Interviewer: The target is a hemerythrin-like domain-containing protein from Alphaproteobacteria.

Target sequence: MLSFEDLHMQNHQIAELAKTLSYLFQDREMCDSGITCELFERYRDKFDTHMSHNKQIYSELLNNNDGTTRAIVGRFIEGEKEIKRLFKKYAEKWCKKGGLRIADHAEFVKETDKMFDLVWNRIQAESEQLYPLARKQDTAA

Starting minibinder: SKRKRRLKREIKRLERIVRILEKALKRMARKRGSIYFDKDLLRIIERYLREAKRELREARREYRR

Predicted starting complex, target first:
Amino acid sequence: MLSFEDLHMQNHQIAELAKTLSYLFQDREMCDSGITCELFERYRDKFDTHMSHNKQIYSELLNNNDGTTRAIVGRFIEGEKEIKRLFKKYAEKWCKKGGLRIADHAEFVKETDKMFDLVWNRIQAESEQLYPLARKQDTAA
Amino acid sequence: SKRKRRLKREIKRLERIVRILEKALKRMARKRGSIYFDKDLLRIIERYLREAKRELREARREYRR
């Protein structure tokens, strides 16, 4: 299992990539370039990699703890699925060639901001709820 | 001419893209010493910047012809 410091590093890199994407996405002509979809695919890849490292944490907490802890872990697992579904729909809608209109760009930015807010809230919840539970159960340290 | 007007618009577009990518690199460069620095992201942005600069040089050359 990765250290909690490594998990926080991954979360920091995910947040920084979102900030860079938000900066680039404010320009309609930049959104038409291939960099937009390439960087979003990198964002998805970073999120997926991070979630794969959380799986051992889920397994240990589900096997060794009471119903309250199991319910909390269940919510993290379901939230992960929801975010992955959102990423798929977002990519299907926006990672295609085509012209953008002002209304389409405004909708794009709005949906993008909502997606990044969900991931940010997830990252905070991991630090505030999930990882503290895992540290308290730590039998290997 | 019609060709020159098209090239002028393309040059302006590429100049804007170059400026935006250069600013993104500058913001990232502030973080180069951090253990959290994402060097792969830097390389991607640098690649797109080089391509935009190449296209800009070509468009400027065509405009002068």

All structures and binding changes here are computed predictions, unconfirmed by measurement.

What does Asp38→Glu + Tyr48→Ile do to the binder?

Designer: It ranks far worse than the start, which remains the incumbent. The binder's Asp38, in the loop between its helices, forms salt bridges with the target's Arg42 and Lys46. Its Tyr48, on the second helix, rests against the target's Gly34, Ile35 and Glu38, hydrogen bonding to the Gly34 backbone and to Glu38. Isoleucine cannot supply those bonds, and glutamate lengthens the acid's reach. Either could matter, but the mutant has no reliable pose to inspect.

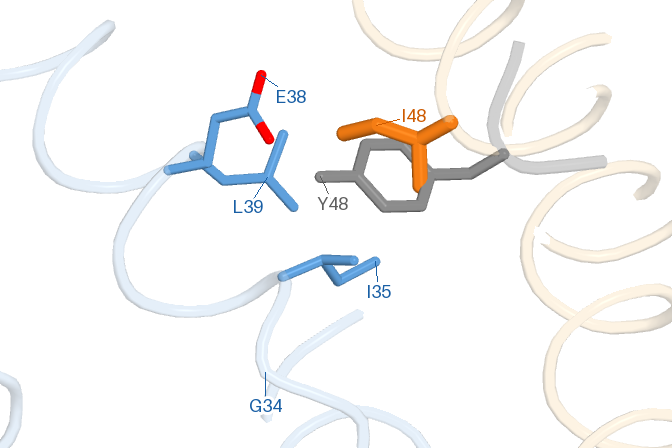
Tyr48→Ile near the target's Gly34, Ile35 and Glu38, with the old side chain gray, the new one orange and target residues blue. These views use one predicted model apiece and draw its polar contacts as dashes; the description keeps to bonds found in a majority of the models.

Interviewer: How about Ile17→Phe + Arg64→Gly?

Designer: Predicted binding is improved, and this becomes the incumbent. Ile17, on the binder's first helix, touches the target's Met30, while phenylalanine also reaches Glu29 and Ser33. Elsewhere, the binder's Lys31 meets the target's Glu16, though close to the like-charged Lys19, and its Asp38 meets Gln13. Position 64 makes no lasting contact either way. The ring's broader coverage is a plausible cause, but neither mutation appears alone.

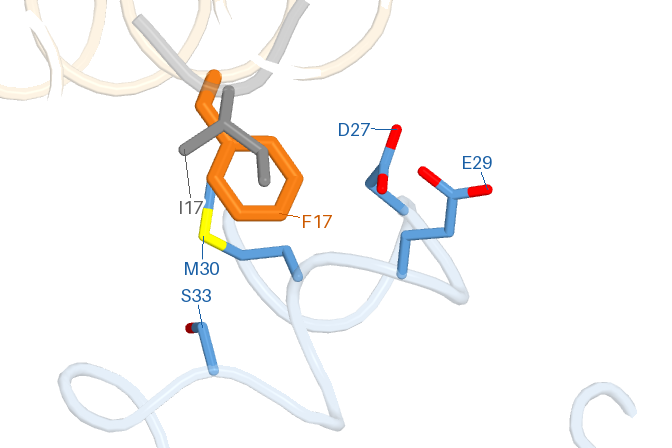
Ile17→Phe beside the target's Glu29, Met30 and Ser33.

Interviewer: What happens with Arg16→Asn + Asp38→Lys?

Designer: The pair is computed to be strongly unfavorable. The binder's Arg16 pairs with the target's Asp27 and Glu29, whereas the short, neutral asparagine holds on to nothing. Lysine at 38 puts a positive charge where an acid faced the target's Arg42. The binder adopts another pose, with Lys38 against the target's Tyr23, probably because charge matching suffers at both sites.

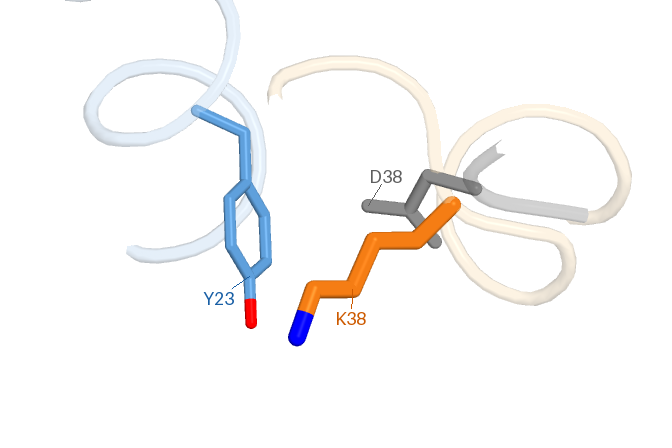
Asp38→Lys by the target's Tyr23, with the old binder overlaid on the new pose.

Interviewer: And Arg27→Met + Tyr36→Gly?

Designer: Predicted binding is essentially unchanged, so the incumbent stays. Methionine loses Arg27's contact with the target's Tyr23. In the binder's loop, glycine gives up Tyr36's packing against the target's Met9 and His12 but keeps the backbone hydrogen bond to Gln13, which needs no side chain. Both original side chains look dispensable, unless opposing effects cancel.

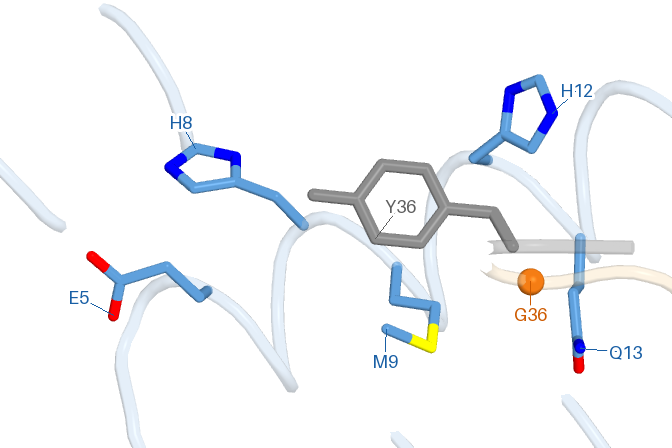
Tyr36→Gly near the target's Met9, His12 and Gln13.

Interviewer: Where does Ile20→Leu + Arg47→Gln land?

Designer: Far below the incumbent in silico, without a trustworthy pose. The binder's Ile20 nestles against the target's Tyr23, Asp27 and Met30, and leucine offers the same volume in another shape. Its Arg47 forms a salt bridge with the target's Glu38, which neutral glutamine cannot reproduce. Shape, charge or both could be responsible.

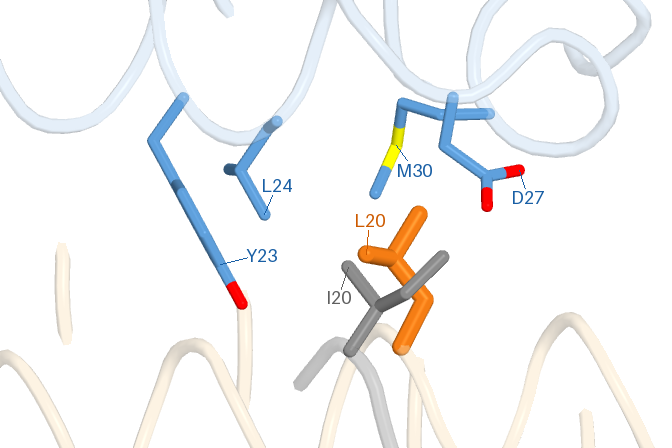
Ile20→Leu among the target's Tyr23, Asp27 and Met30.

Interviewer: What about Ile44→His + Tyr48→Met?

Designer: That design is predicted to bind much more weakly. The binder's Ile44 normally lies against the target's Glu38 and Leu39, next to the patch Tyr48 covers. The mutant docks differently: His44 meets the target's Glu16, Leu17 and Thr20, hydrogen bonding to the threonine, and Met48 meets Leu24. A polar ring replacing a hydrophobic side chain, together with the loss of tyrosine's hydroxyl, may unseat the second helix.

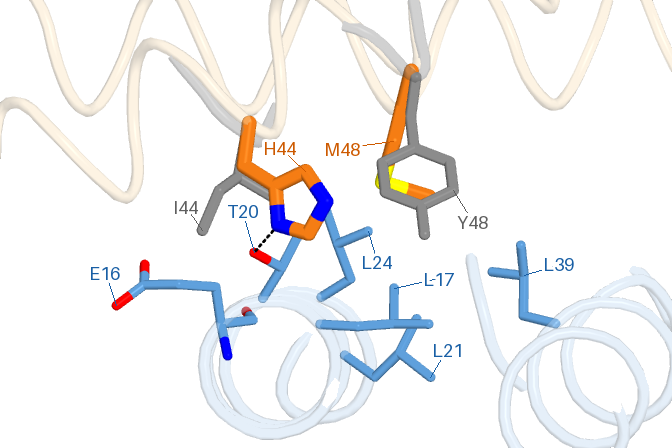
Ile44→His + Tyr48→Met near the target's Glu16, Leu17, Thr20 and Leu24, with the old binder overlaid on the new pose.

Interviewer: How does Ile20→Leu + Ile44→Val compare?

Designer: It underperforms in silico. Both new side chains keep their predecessors' partners, yet the binder's Asp38 and Asp40 lose their salt bridges to the target's Arg42. Smaller valine or differently branched leucine may subtly change how the binder sits. Since Leu20 is compatible with a pose here, the larger setback alongside Arg47→Gln suggests that the arginine matters.

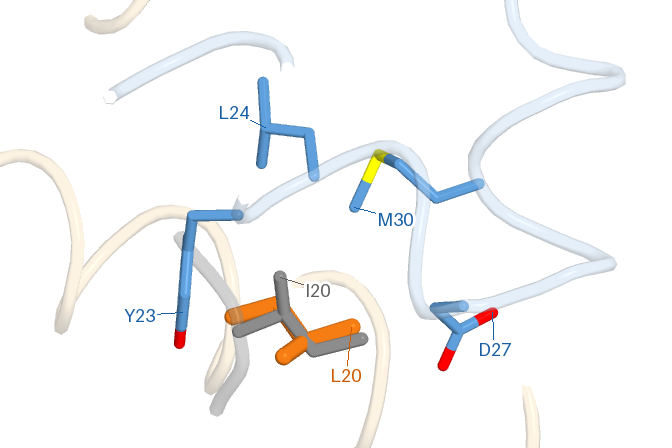
Ile20→Leu next to the target's Tyr23, Leu24, Asp27 and Met30.

Interviewer: What comes of Tyr36→Ile + Tyr48→Leu?

Designer: Predicted binding is sharply reduced, and no dependable pose emerges. The binder loses one ring from the target's Met9 and His12, and another from Gly34, Ile35 and Glu38. Glycine at 36 is tolerated in an earlier design, so suspicion falls on position 48, where leucine lacks tyrosine's flat face and hydroxyl. Still, branched isoleucine could also strain the loop.

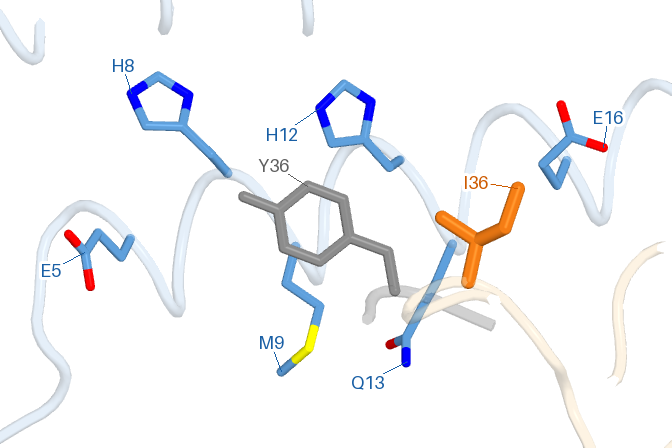
Tyr36→Ile near the target's Met9, His12 and Gln13.

Interviewer: And Arg16→Lys + Asp38→Glu, which preserves both charges?

Designer: It ranks worse than the incumbent. Lys16 still bridges to the target's Asp27 and Glu29, but Glu38 in the binder loses aspartate's contacts with the target's Gln13 and Arg42. The binder's Tyr36 also loses its backbone bond to Gln13, and Tyr48 its packing on the target's Glu38, although Ile44 now touches Arg42. I infer that the loop needs an acid of aspartate's length, without ruling out a cost from lysine.

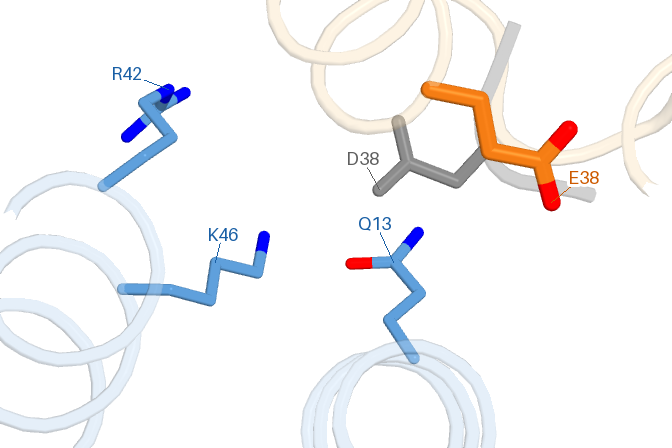
Asp38→Glu near the target's Gln13, Arg42 and Lys46.

Interviewer: What is the result for Tyr36→Gly + Glu55→Ala?

Designer: It ranks about level with the incumbent and is not kept. Again the binder's Gly36 retains the backbone bond to the target's Gln13 while giving up Met9 and His12. Position 55, on the second helix, has no stable target contact before or after. This strengthens the inference that Tyr36's ring contributes little overall.

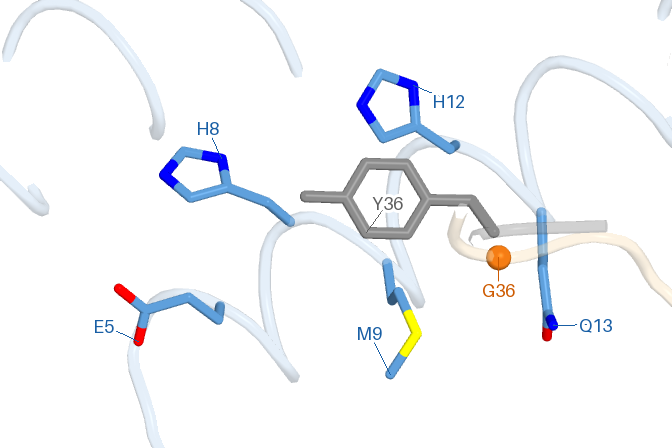
Tyr36→Gly alongside the target's His8, Met9, His12 and Gln13.

Interviewer: How does Leu41→Ala + Ile45→Arg fare?

Designer: It is computed to be highly unfavorable, with the docking left uncertain. The binder's Leu41 sits against the target's Leu17 and Leu39, and its Ile45 grazes Thr20 and Ile35. Alanine would leave a gap on this largely hydrophobic surface, and arginine would bring a bulky, charged group to it.

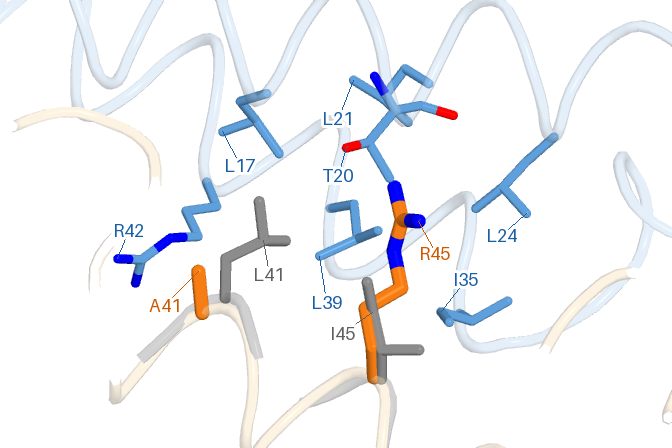
Leu41→Ala + Ile45→Arg near the target's Leu17, Thr20, Ile35 and Leu39, with the variant overlaid on the earlier pose.

Interviewer: What about Arg27→Met + Ala52→Ile?

Designer: This design outperforms the incumbent in silico and replaces it. The contacts do not explain why: the binder's Met27 only brushes the target's Tyr23, and position 52 makes no sustained target contact as either residue. Met27 brings no net gain when paired with Gly36, so Ile52 might help, perhaps by firming up the binder's fold, but its effect is not isolated.

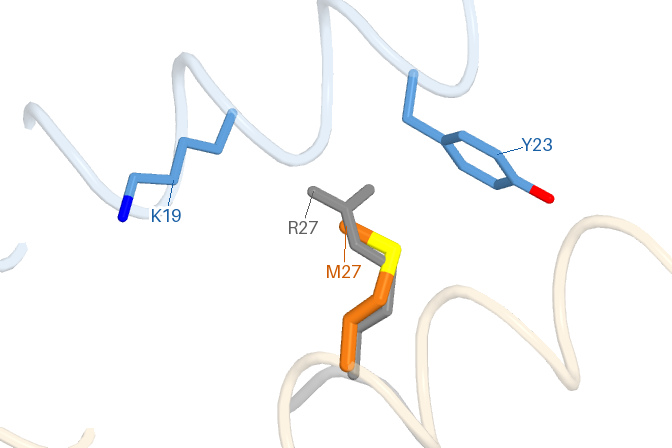
Arg27→Met near the target's Lys19 and Tyr23.

Interviewer: And Ser1→Met + Lys39→Tyr?

Designer: Predicted binding is about the same, and the incumbent stands. Position 1 is the binder's tip and 39 lies at the start of its second helix. Neither engages the target consistently, before or after, so the added hydrophobic surface apparently finds no partner.

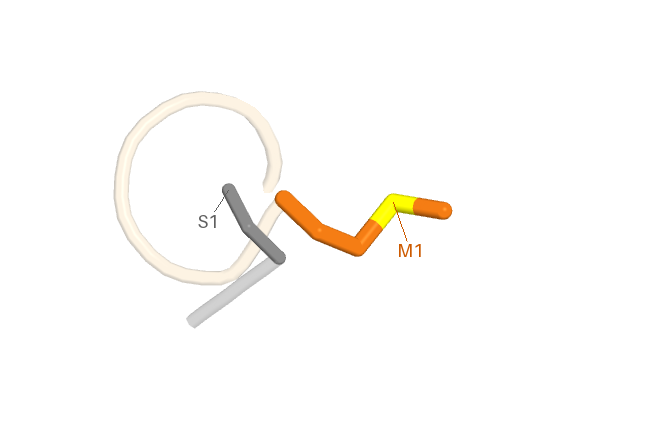
Ser1→Met, with no target residue close enough to draw.

Interviewer: What does Met28→Val + Tyr36→Gly do?

Designer: It is predicted to bind more tightly and becomes the incumbent. Val28 skims the target's Thr20, where methionine had no regular contact. Gly36 only grazes the target's His12, Gln13 and Glu16, but the binder's neighboring Ile35 now settles against His8, Met9 and His12. The loop seems to rearrange so that isoleucine takes over the ring's patch. Earlier Gly36 designs show no gain, so this probably depends on Val28 or on the mutations already carried forward.

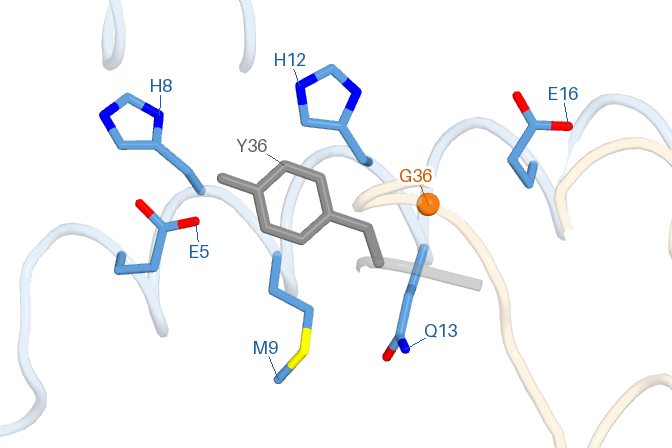
Tyr36→Gly by the target's His8, Met9, His12, Gln13 and Glu16.

Interviewer: How about Leu41→Phe + Ile45→Val?

Designer: It ranks much worse. Phe41 adds the target's Thr20, Leu21 and Arg42 to leucine's partners, and Val45 shifts from the target's Ile35 to Leu39. The binder's Asp38 and Asp40 gain packing too. However, its Lys31 loses a salt bridge to Glu16, its Ile35 leaves His8, and its Tyr48 no longer rests on Glu38. The larger ring may wedge the surfaces out of alignment, though valine could share the blame.

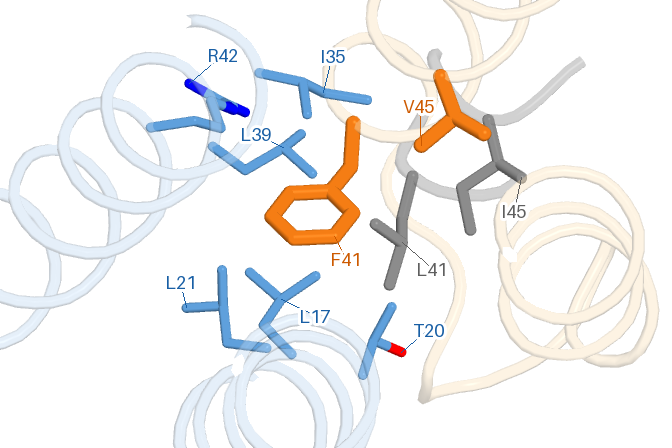
Leu41→Phe + Ile45→Val among the target's Leu17, Thr20, Leu21, Ile35, Leu39 and Arg42.

Interviewer: And Arg13→His + Asp38→Glu?

Designer: Predicted binding is greatly reduced, and no convincing pose is found. The binder's Arg13 lies against the target's Glu29, and histidine is shorter and mostly uncharged. Glutamate again replaces the aspartate that touches the target's Gln13 and bridges to Arg42 and Lys46. Every design with that substitution loses ground, though always with a second mutation present.

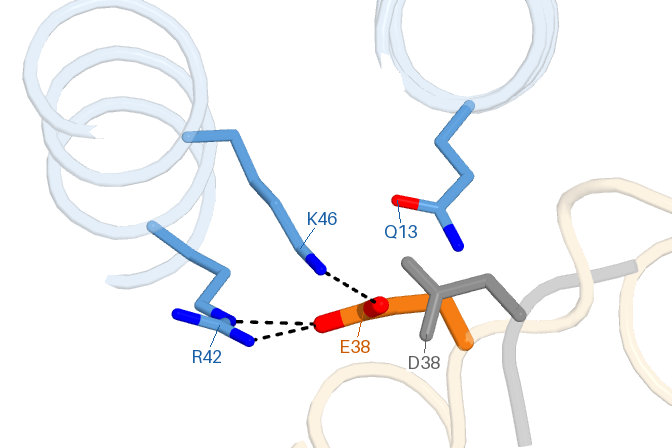
Asp38→Glu beside the target's Gln13, Arg42 and Lys46.

Interviewer: Which design is best overall?

Designer: The one carrying Ile17→Phe + Arg27→Met + Met28→Val + Tyr36→Gly + Ala52→Ile + Arg64→Gly. It ranks far better than the start, with a confidently predicted interface.

Final sequence: SKRKRRLKREIKRLERFVRILEKALKMVARKRGSIGFDKDLLRIIERYLREIKRELREARREYGR

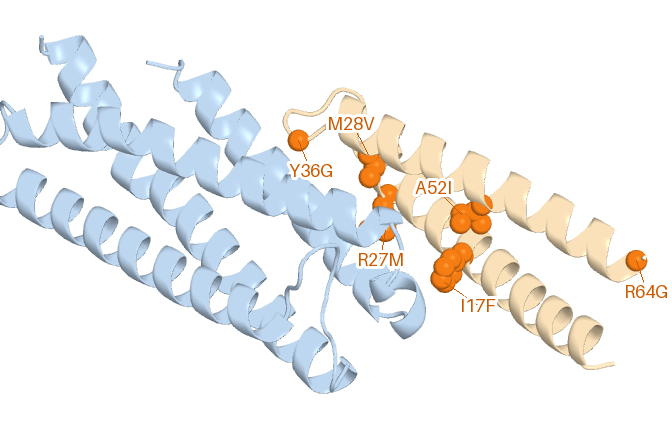
The final complex, with the target pale blue, the binder pale orange and side chains that differ from the start as orange spheres.

Interviewer: So what does this target want from a binder?

Designer: The predictions favor close-fitting hydrophobic residues flanked by matched charges, although paired mutations make each assignment an inference. On the binder's first helix, that means Phe17, Ile20 and Leu21 around the target's Met30, with Arg13 and Arg16 facing the acidic patch of Asp27 and Glu29. In the loop, they favor Ile35 against the target's His8, Met9 and His12, helped perhaps by glycine at 36, and a short acid at 38 for the target's Arg42 and Lys46.

On the second helix, they favor Leu41, Ile44 and Ile45 over the target's Leu17, Ile35 and Leu39, with Asp40 pairing with Arg42. The binder's Arg47 supplies a positive charge for the target's Glu38, and Tyr48 supplies a ring and a hydroxyl for Gly34 and Glu38. The changes to avoid, by these predictions, are lengthening or reversing the acid at 38, neutralizing the arginines at 13, 16 and 47, replacing Tyr48 with a nonaromatic side chain, and resizing or adding polarity at 41, 44 and 45.